Client: What is the target, and where is its site?

Consultant: It is a Ramlibacter protein annotated as containing a valyl-tRNA synthetase tRNA-binding arm domain, and our sequence may be just one domain. The site is a mostly helical stretch.

Client: The target sequence is: MSQVPSHPAIEQARSKTDQVQRDLEVASAELGLTHGALERELPPDVKQGDVAWALHQNKVLERKVQQAAEELEEVTELLEQVKGDGA

The starting nanobody is: QVQLVESGGGSVQAGGSLRLSCAASGYIDNIDNIAWFRQAPGKGDERVAVIVVSEGITNYADSVKGRFTISQDNAKNTVYLQMNSLKPEDTALYYCASTDKDSRNMAYNNWGQGTQVTVSS

In silico complex, binder last:
């Protein structure tokens, strides 16, 4: 199938969105690995107070970063629709 | 929707104590944490204490550690801030805020109106 030329700004937006999405996916994975390692290795009496708060915040941030990556996937899909509809 | 209503503010001498209340209503089962913020005249907002409602995990700003205690009463859906050894620099509008478990919002998404605390020398 032949491609219809797209606006250069739309192609740049798609490329930047893909880059950020990949970076966020890596960041989410790293937050998950860090949380899992700390949950397994820290003794229960250490996992209180400020440490428990930090572990909770790490888990919350992991979820928020993953959700942001999913939003960017949706943006990429919309940008592909604009390219296709330009025909 | 979550509604938050603060009470318990007032005037107190330095070295005194005061207890603030934050009553929560509405869809409270979706709350992740409730925090107390303060805004002093001419200064930015400061989160002074936070409690993760389901687990009771707490965290404090360095400026209030050892003097303030956050707690909750699940039967009343209320979070408290016990403020001891108050100093004039604790004078501020104190308000509570909550963040939801599943919110895409990266910040606090429910805010109270605030209650004034004034600490005199």
């Amino acid at each position: 199938m032949s491609q219809v030329p797209s606006h250069p700004a739309i192609e740049q937006a798609r490329s930047k969105t893909d880059q950020v999405q990949r970076d966020l996916e890596v960041a989410s994975a790293e937050l998950g690995l860090t949380h899992g390692a700390l949950e397994r290795e820290l003794p229960p009496d250490v996992k209180q107070g400020d440490v428990a708060w930090a572990l909770h915040q790490n888990k919350v941030l992991e979820r928020k970063v993953q959700q942001a990556a999913e939003e960017l996937e949706e943006v990429t899909e919309l940008l592909e629709q604009v390219k296709g509809d330009g025909a | 929707q979550v509604q938050l209503v603060e009470s318990g503010g007032g005037s107190v001498q330095a070295g005194g104590s005061l207890r603030l209340s934050c009553a929560a209503s509405g869809y409270i089962d979706n709350i992740d944490n409730i925090a107390w913020f303060r805004q002093a005249p001419g200064k930015g907002d400061e989160r002074v204490a936070v409690i993760v409602v389901s687990e009771g995990i707490t965290n404090y700003a360095d400026s209030v550690k050892g003097r303030f205690t956050i707690s909750q009463d699940n039967a009343k859906n209320t979070v408290y801030l016990q403020m001891n050894s108050l100093k004039p620099e604790d004078t501020a509008l104190y308000y509570c805020a909550s963040t939801d478990k599943d919110s895409r919002n990266m910040a606090y998404n429910n805010w109270g109106q605030g209650t004034q605390v004034t600490v005199s020398s």

How should I read the results?

Consultant: All structures and binding changes are computed, not measured. Numbering runs sequentially along each chain, without an antibody scheme. Each mutant is compared with the baseline, the best design so far.

Client: What about glycine in place of the binder's Asp32, in CDR1?

Consultant: The starting design has no reliable placement on the target, so its residues have no known partners. The replacement is predicted to be tolerated, and the baseline stays. Gly32 makes no consistent contact.

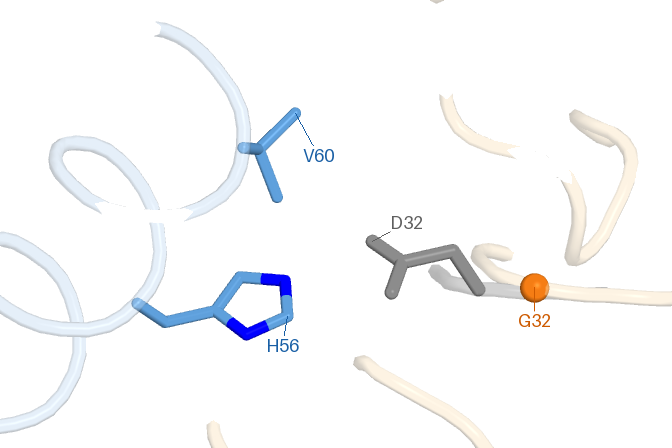
Glycine in place of Asp32 near target His56 and Val60, with the old side chain gray, the new residue orange and target residues blue. In every panel, a dashed line is a polar contact in that particular model; a bond that most other predictions lack is treated as absent in the text.

Client: Lysine in place of Arg104, in CDR3?

Consultant: Arg104 has no established partner. The mutant ranks about the same and is not kept. Exchanging one positive side chain for another leaves the pose uncertain.

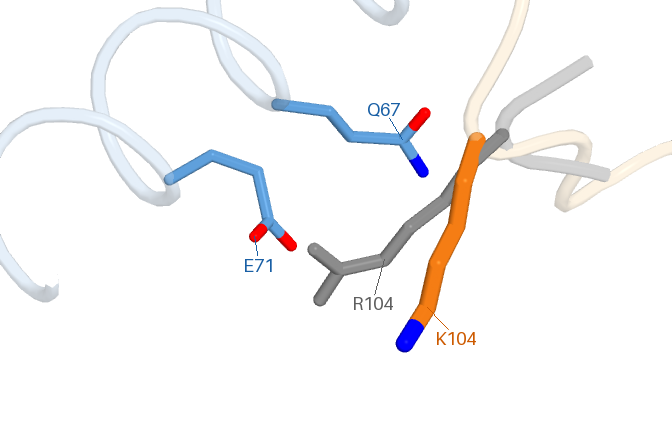
Lysine in place of Arg104, with target Gln67 and Glu71.

Client: Glutamate in place of Met106, in the same loop?

Consultant: Met106 cannot be placed against the target either. Predicted affinity is essentially unchanged, so methionine stays. With docking still unresolved, this says little about charge here.

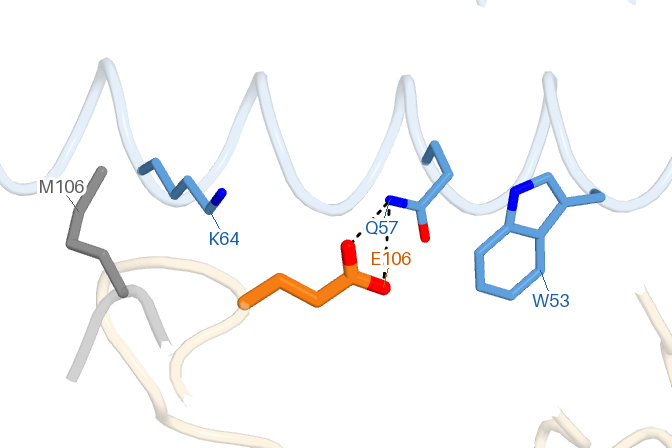
Glutamate in place of Met106, with target Trp53, Gln57 and Lys64 and the old binder laid onto the new pose.

Client: Leucine in place of its neighbor Asn105?

Consultant: The asparagine's contacts are unknown. Leucine is predicted to be neutral and is set aside. The added hydrophobic surface does not settle the pose.

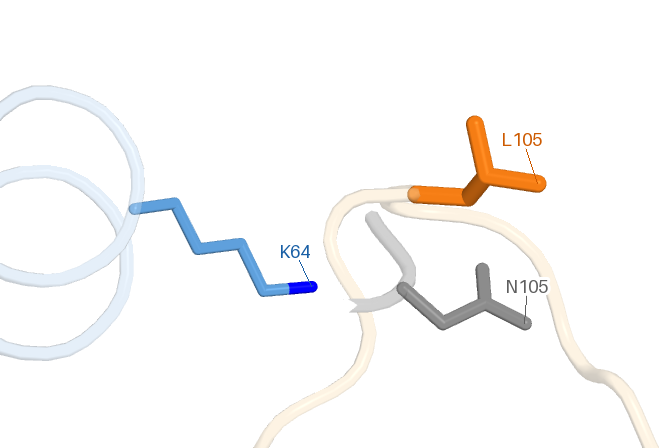
Leucine in place of Asn105, with target Lys64.

Client: Tyrosine in place of Ile57, in CDR2?

Consultant: Ile57 has no defined contacts at this stage. The mutant ranks worse, so isoleucine remains. The larger ring may be harder to accommodate, but the pose is too uncertain to tell.

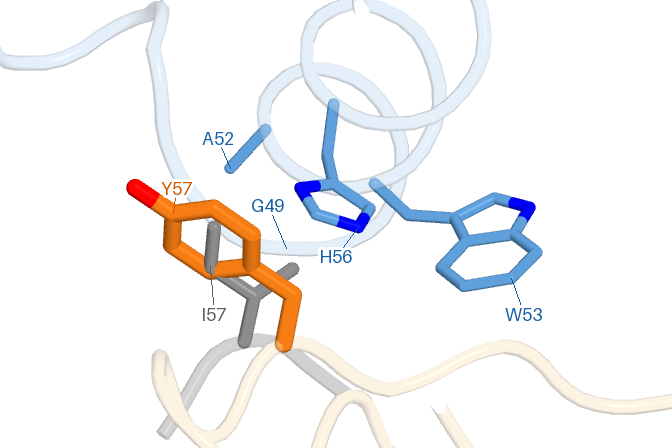
Tyrosine in place of Ile57, with target Gly49, Ala52, Trp53 and His56.

Client: Arginine in place of Thr58, next door?

Consultant: Thr58 likewise lacks a known partner. Arginine makes no real difference to the ranking and is dropped. No dependable binding mode emerges.

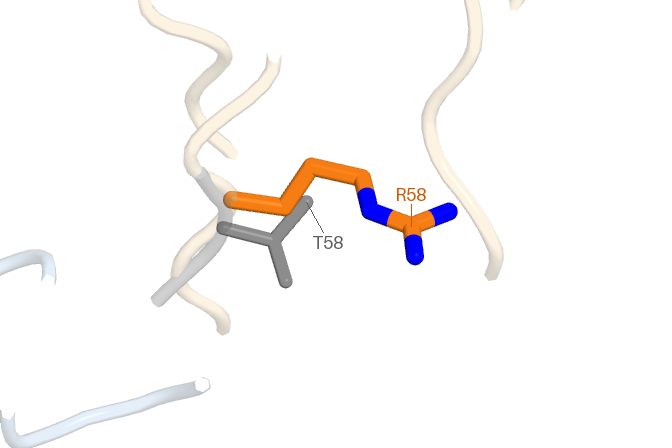
Arginine in place of Thr58, with no target residue close enough to draw.

Client: And lysine in place of Thr58?

Consultant: From the same unplaced threonine, this too is predicted to be tolerated, leaving the baseline unchanged. Neither positive side chain anchors the nanobody.

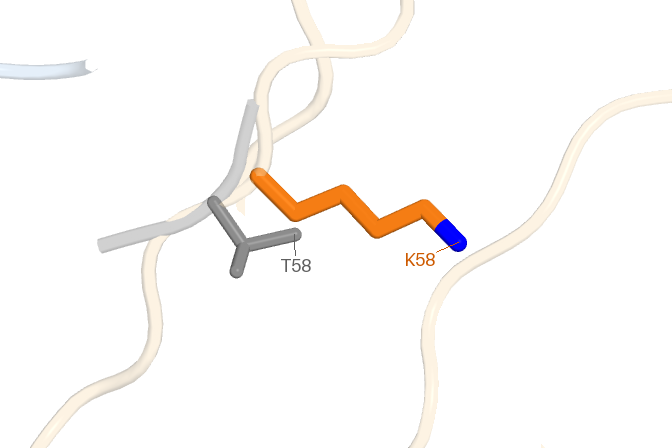
Lysine in place of Thr58, with no target residue close enough to draw.

Client: Aspartate in place of Asn105?

Consultant: Asn105 still has no assignable contact. The mutant ranks level with the baseline and is not adopted. Asp105 grazes target Lys64, apparently too lightly for the opposite charges to help.

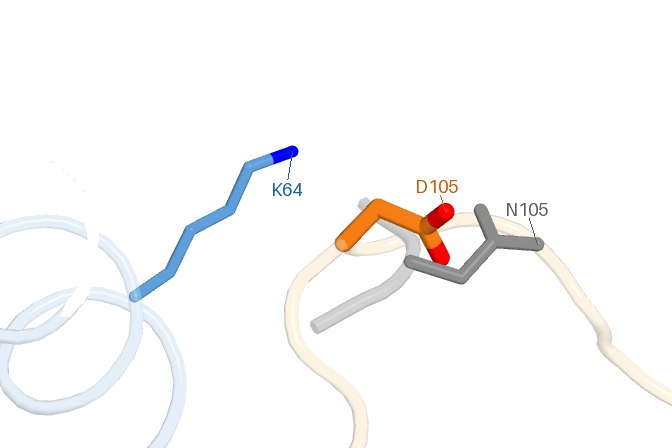
Aspartate in place of Asn105, with target Lys64.

Client: Serine in place of Asn59, in CDR2?

Consultant: Asn59 has no identifiable partner. Predicted affinity is far higher with serine, and this mutant becomes the baseline. A pose now emerges, with Ser59 hydrogen bonding to target Asp50 and resting against Trp53. Its shorter side chain probably lets the hydroxyl reach the carboxylate while fitting beside the bulky ring.

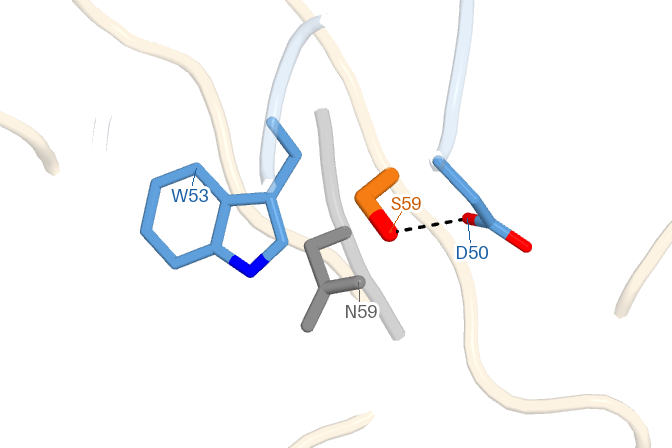
Serine in place of Asn59, with target Asp50 and Trp53.

Client: On that baseline, leucine in place of Arg104?

Consultant: Arg104 now forms a salt bridge with target Glu71. The replacement is predicted to be advantageous and joins Ser59 in the baseline. Leu104 lies against target Gln67, while the backbones of binder Asp100 and Lys101 gain hydrogen bonds to target Lys64. Leucine may seat CDR3 better, outweighing the lost salt bridge, which often contributes little when exposed to water.

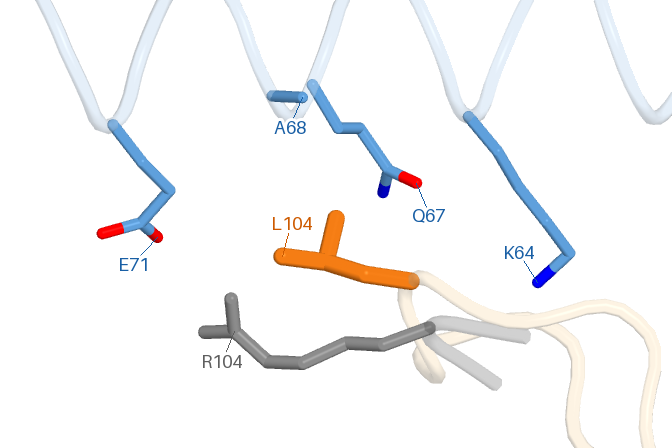
Leucine in place of Arg104, with target Lys64, Gln67, Ala68 and Glu71.

Client: Valine in place of Thr58?

Consultant: Thr58 only brushes target Gly49 and Asp50. The mutant ranks about the same, so threonine stays. Valine brushes the same pair, suggesting that the hydroxyl matters little at this peripheral position.

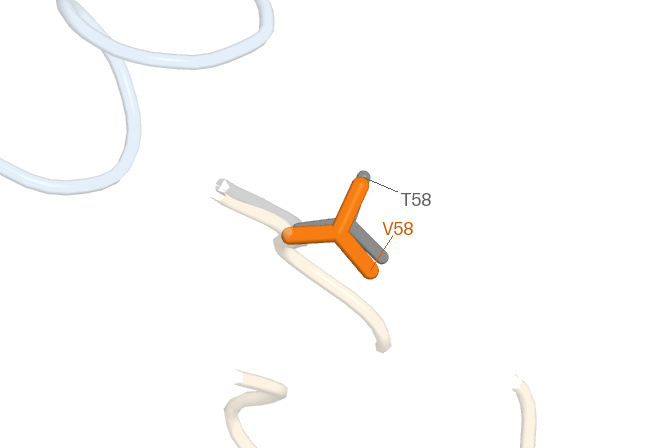
Valine in place of Thr58, with no target residue close enough to draw.

Client: Arginine in place of Tyr108, in CDR3?

Consultant: Tyr108 makes only glancing contact with target Trp53. Arginine is predicted to destabilize the complex greatly and is discarded. It finds no lasting partner, the Asp100 and Lys101 bonds to Lys64 disappear, and binder Met106 leaves target Gln57. The tyrosine may support the loop's shape, since its own contact hardly explains such a loss.

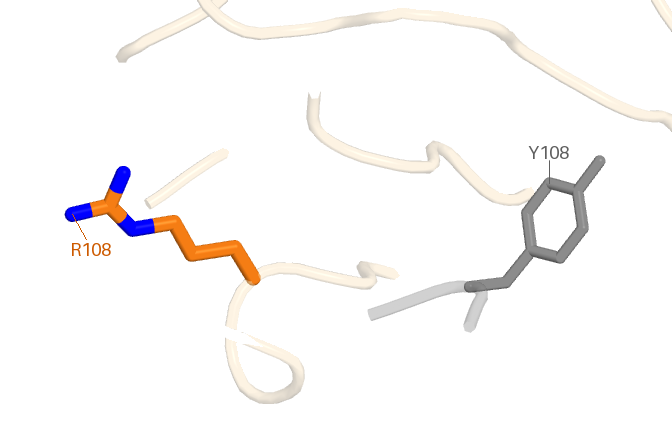
Arginine in place of Tyr108, with the old binder laid onto the new pose and no target residue close enough to draw.

Client: Histidine in place of the binder's Val50, in CDR2?

Consultant: Val50 sits against target Trp53. Predicted affinity is lower, so valine is retained. Histidine still meets Trp53, but Ser59 no longer does. The larger, more polar ring probably disturbs the fit around the tryptophan.

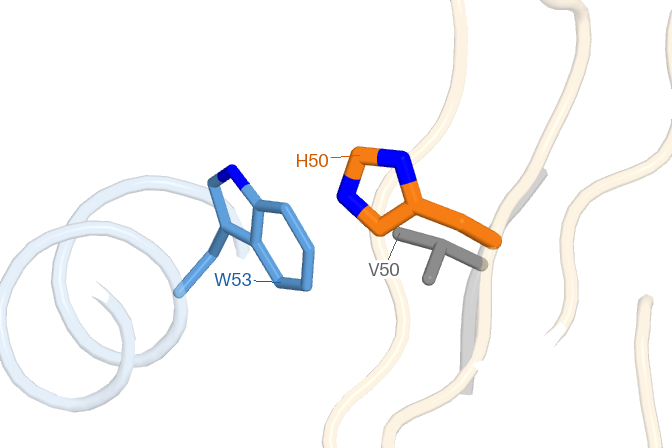
Histidine in place of Val50, with target Trp53.

Client: Asparagine in place of Leu104?

Consultant: Leu104 rests on target Gln67. This mutant ranks far worse and is not kept. Asparagine scarcely reaches Gln67, the Asp100 and Lys101 bonds to Lys64 go, and Met106 loses Gln57. The two side chains are similar in size, so leucine's nonpolar surface seems to matter.

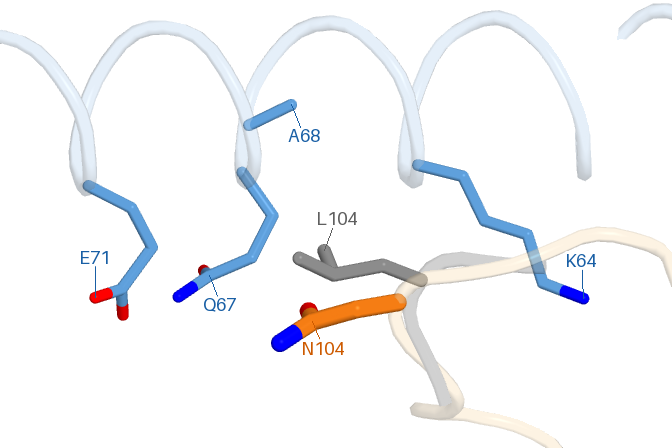
Asparagine in place of Leu104, with target Lys64, Gln67, Ala68 and Glu71.

Client: Asparagine in place of Asp100, in CDR3?

Consultant: Asp100 hydrogen bonds to target Lys64 through its backbone. The replacement is predicted to be tolerated, and the baseline stands. Asn100 keeps that bond, which likely explains why removing the charge matters so little.

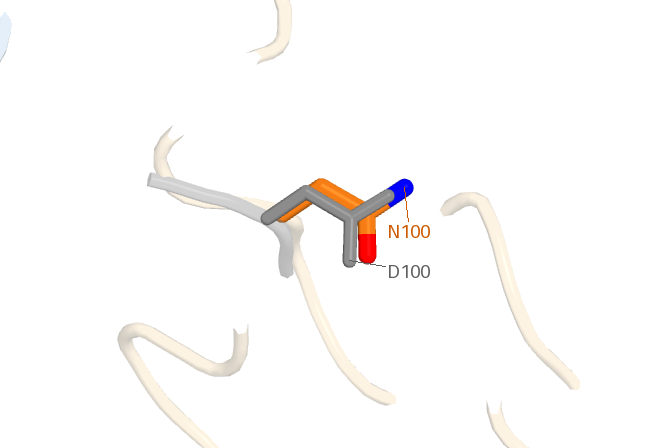
Asparagine in place of Asp100, with no target residue close enough to draw.

Client: Threonine in place of Asn33, in CDR1?

Consultant: Asn33 lies against target Trp53. Threonine is predicted to be highly damaging, so asparagine stays. Thr33 still touches Trp53, yet Lys101 loses its bond to Lys64 and Met106 parts from Gln57. The branched side chain may shift neighboring CDR3, though the local contact offers no explanation.

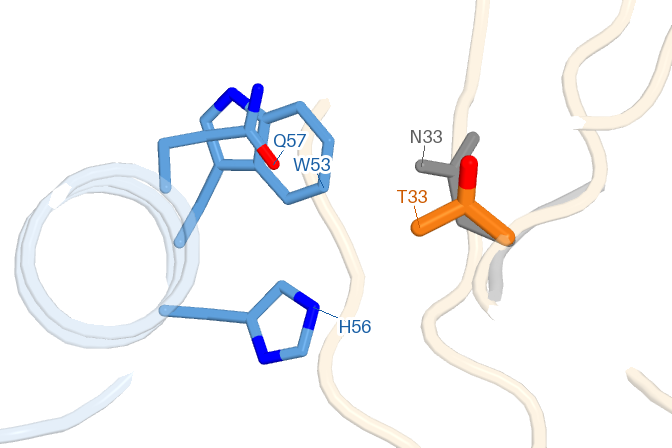
Threonine in place of Asn33, with target Trp53, His56 and Gln57.

Client: Glycine in place of Leu104?

Consultant: This removes the side chain that meets Gln67. Predicted affinity is much lower, and leucine remains. Gly104 holds no stable contact, and the Asp100 and Lys101 bonds to Lys64 vanish along with Met106's contact with Gln57. Lost packing and added flexibility probably both loosen the loop.

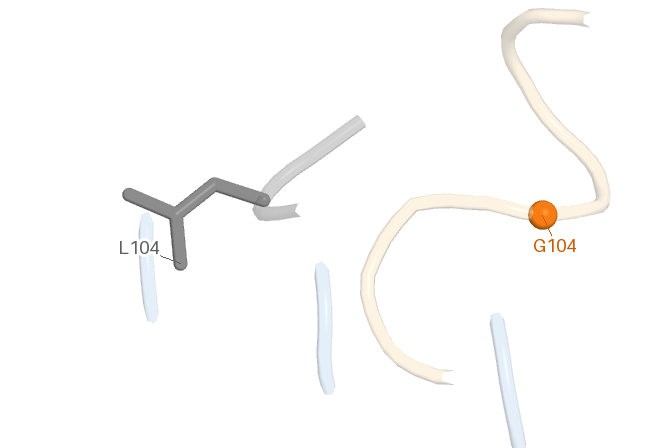
Glycine in place of Leu104, with the old binder laid onto the new pose and no target residue close enough to draw.

Client: Threonine in place of Leu104?

Consultant: The starting point is again leucine against Gln67. The mutant ranks far worse and is dropped. Threonine does pack against Gln67, but the backbones of binder Asp100, Lys101 and Ser103 all lose their bonds to Lys64. Touching Gln67 appears insufficient, and leucine's length and hydrophobicity may be what position the loop.

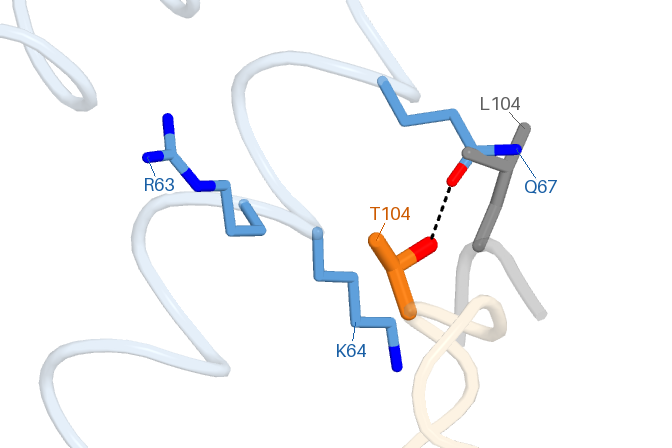
Threonine in place of Leu104, with target Arg63, Lys64 and Gln67 and the old binder laid onto the new pose.

Client: Which design is best overall?

Consultant: The one with serine in place of Asn59 and leucine in place of Arg104. It ranks far better than the start, with moderate confidence in its predicted interface.

Its sequence is: QVQLVESGGGSVQAGGSLRLSCAASGYIDNIDNIAWFRQAPGKGDERVAVIVVSEGITSYADSVKGRFTISQDNAKNTVYLQMNSLKPEDTALYYCASTDKDSLNMAYNNWGQGTQVTVSS

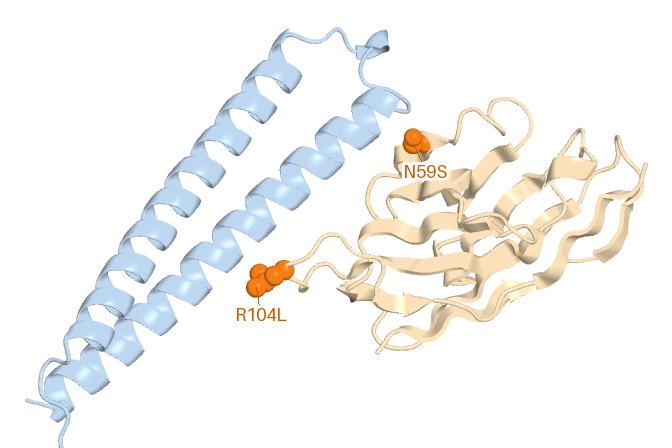
The final complex, target pale blue and binder pale orange, with the side chains that differ from the start as orange spheres.

Client: So what does this target want from a binder?

Consultant: The predictions favor two anchoring patches. In the first, target Trp53 is surrounded by the binder's Asn33, Val50, Val52, Ile57, Ser59 and framework Arg47. Compact side chains suit this patch: valine at 50, isoleucine at 57 and a small hydrogen bond donor at 59. Nearby, target Asp50 pairs with Ser59 and framework Lys65, while target His56 hydrogen bonds with binder Asp32.

In the second, target Lys64 bonds to the CDR3 backbone at 100, 101, 103 and 105. Binder Met106 covers target Gln57, Val60, Leu61 and Lys64, and Leu104 meets Gln67. The predictions favor leucine at 104, even over a salt bridge, and keeping Asn33 and Tyr108, probably to hold this loop in place. They disfavor glycine or short polar residues at 104, the rings tried at 50 and 57, threonine at 33 and arginine at 108. Positions 58 and 100 accept the replacements tried, whereas tolerance at 32, 105 and 106 appears only before the pose settles and may not carry over.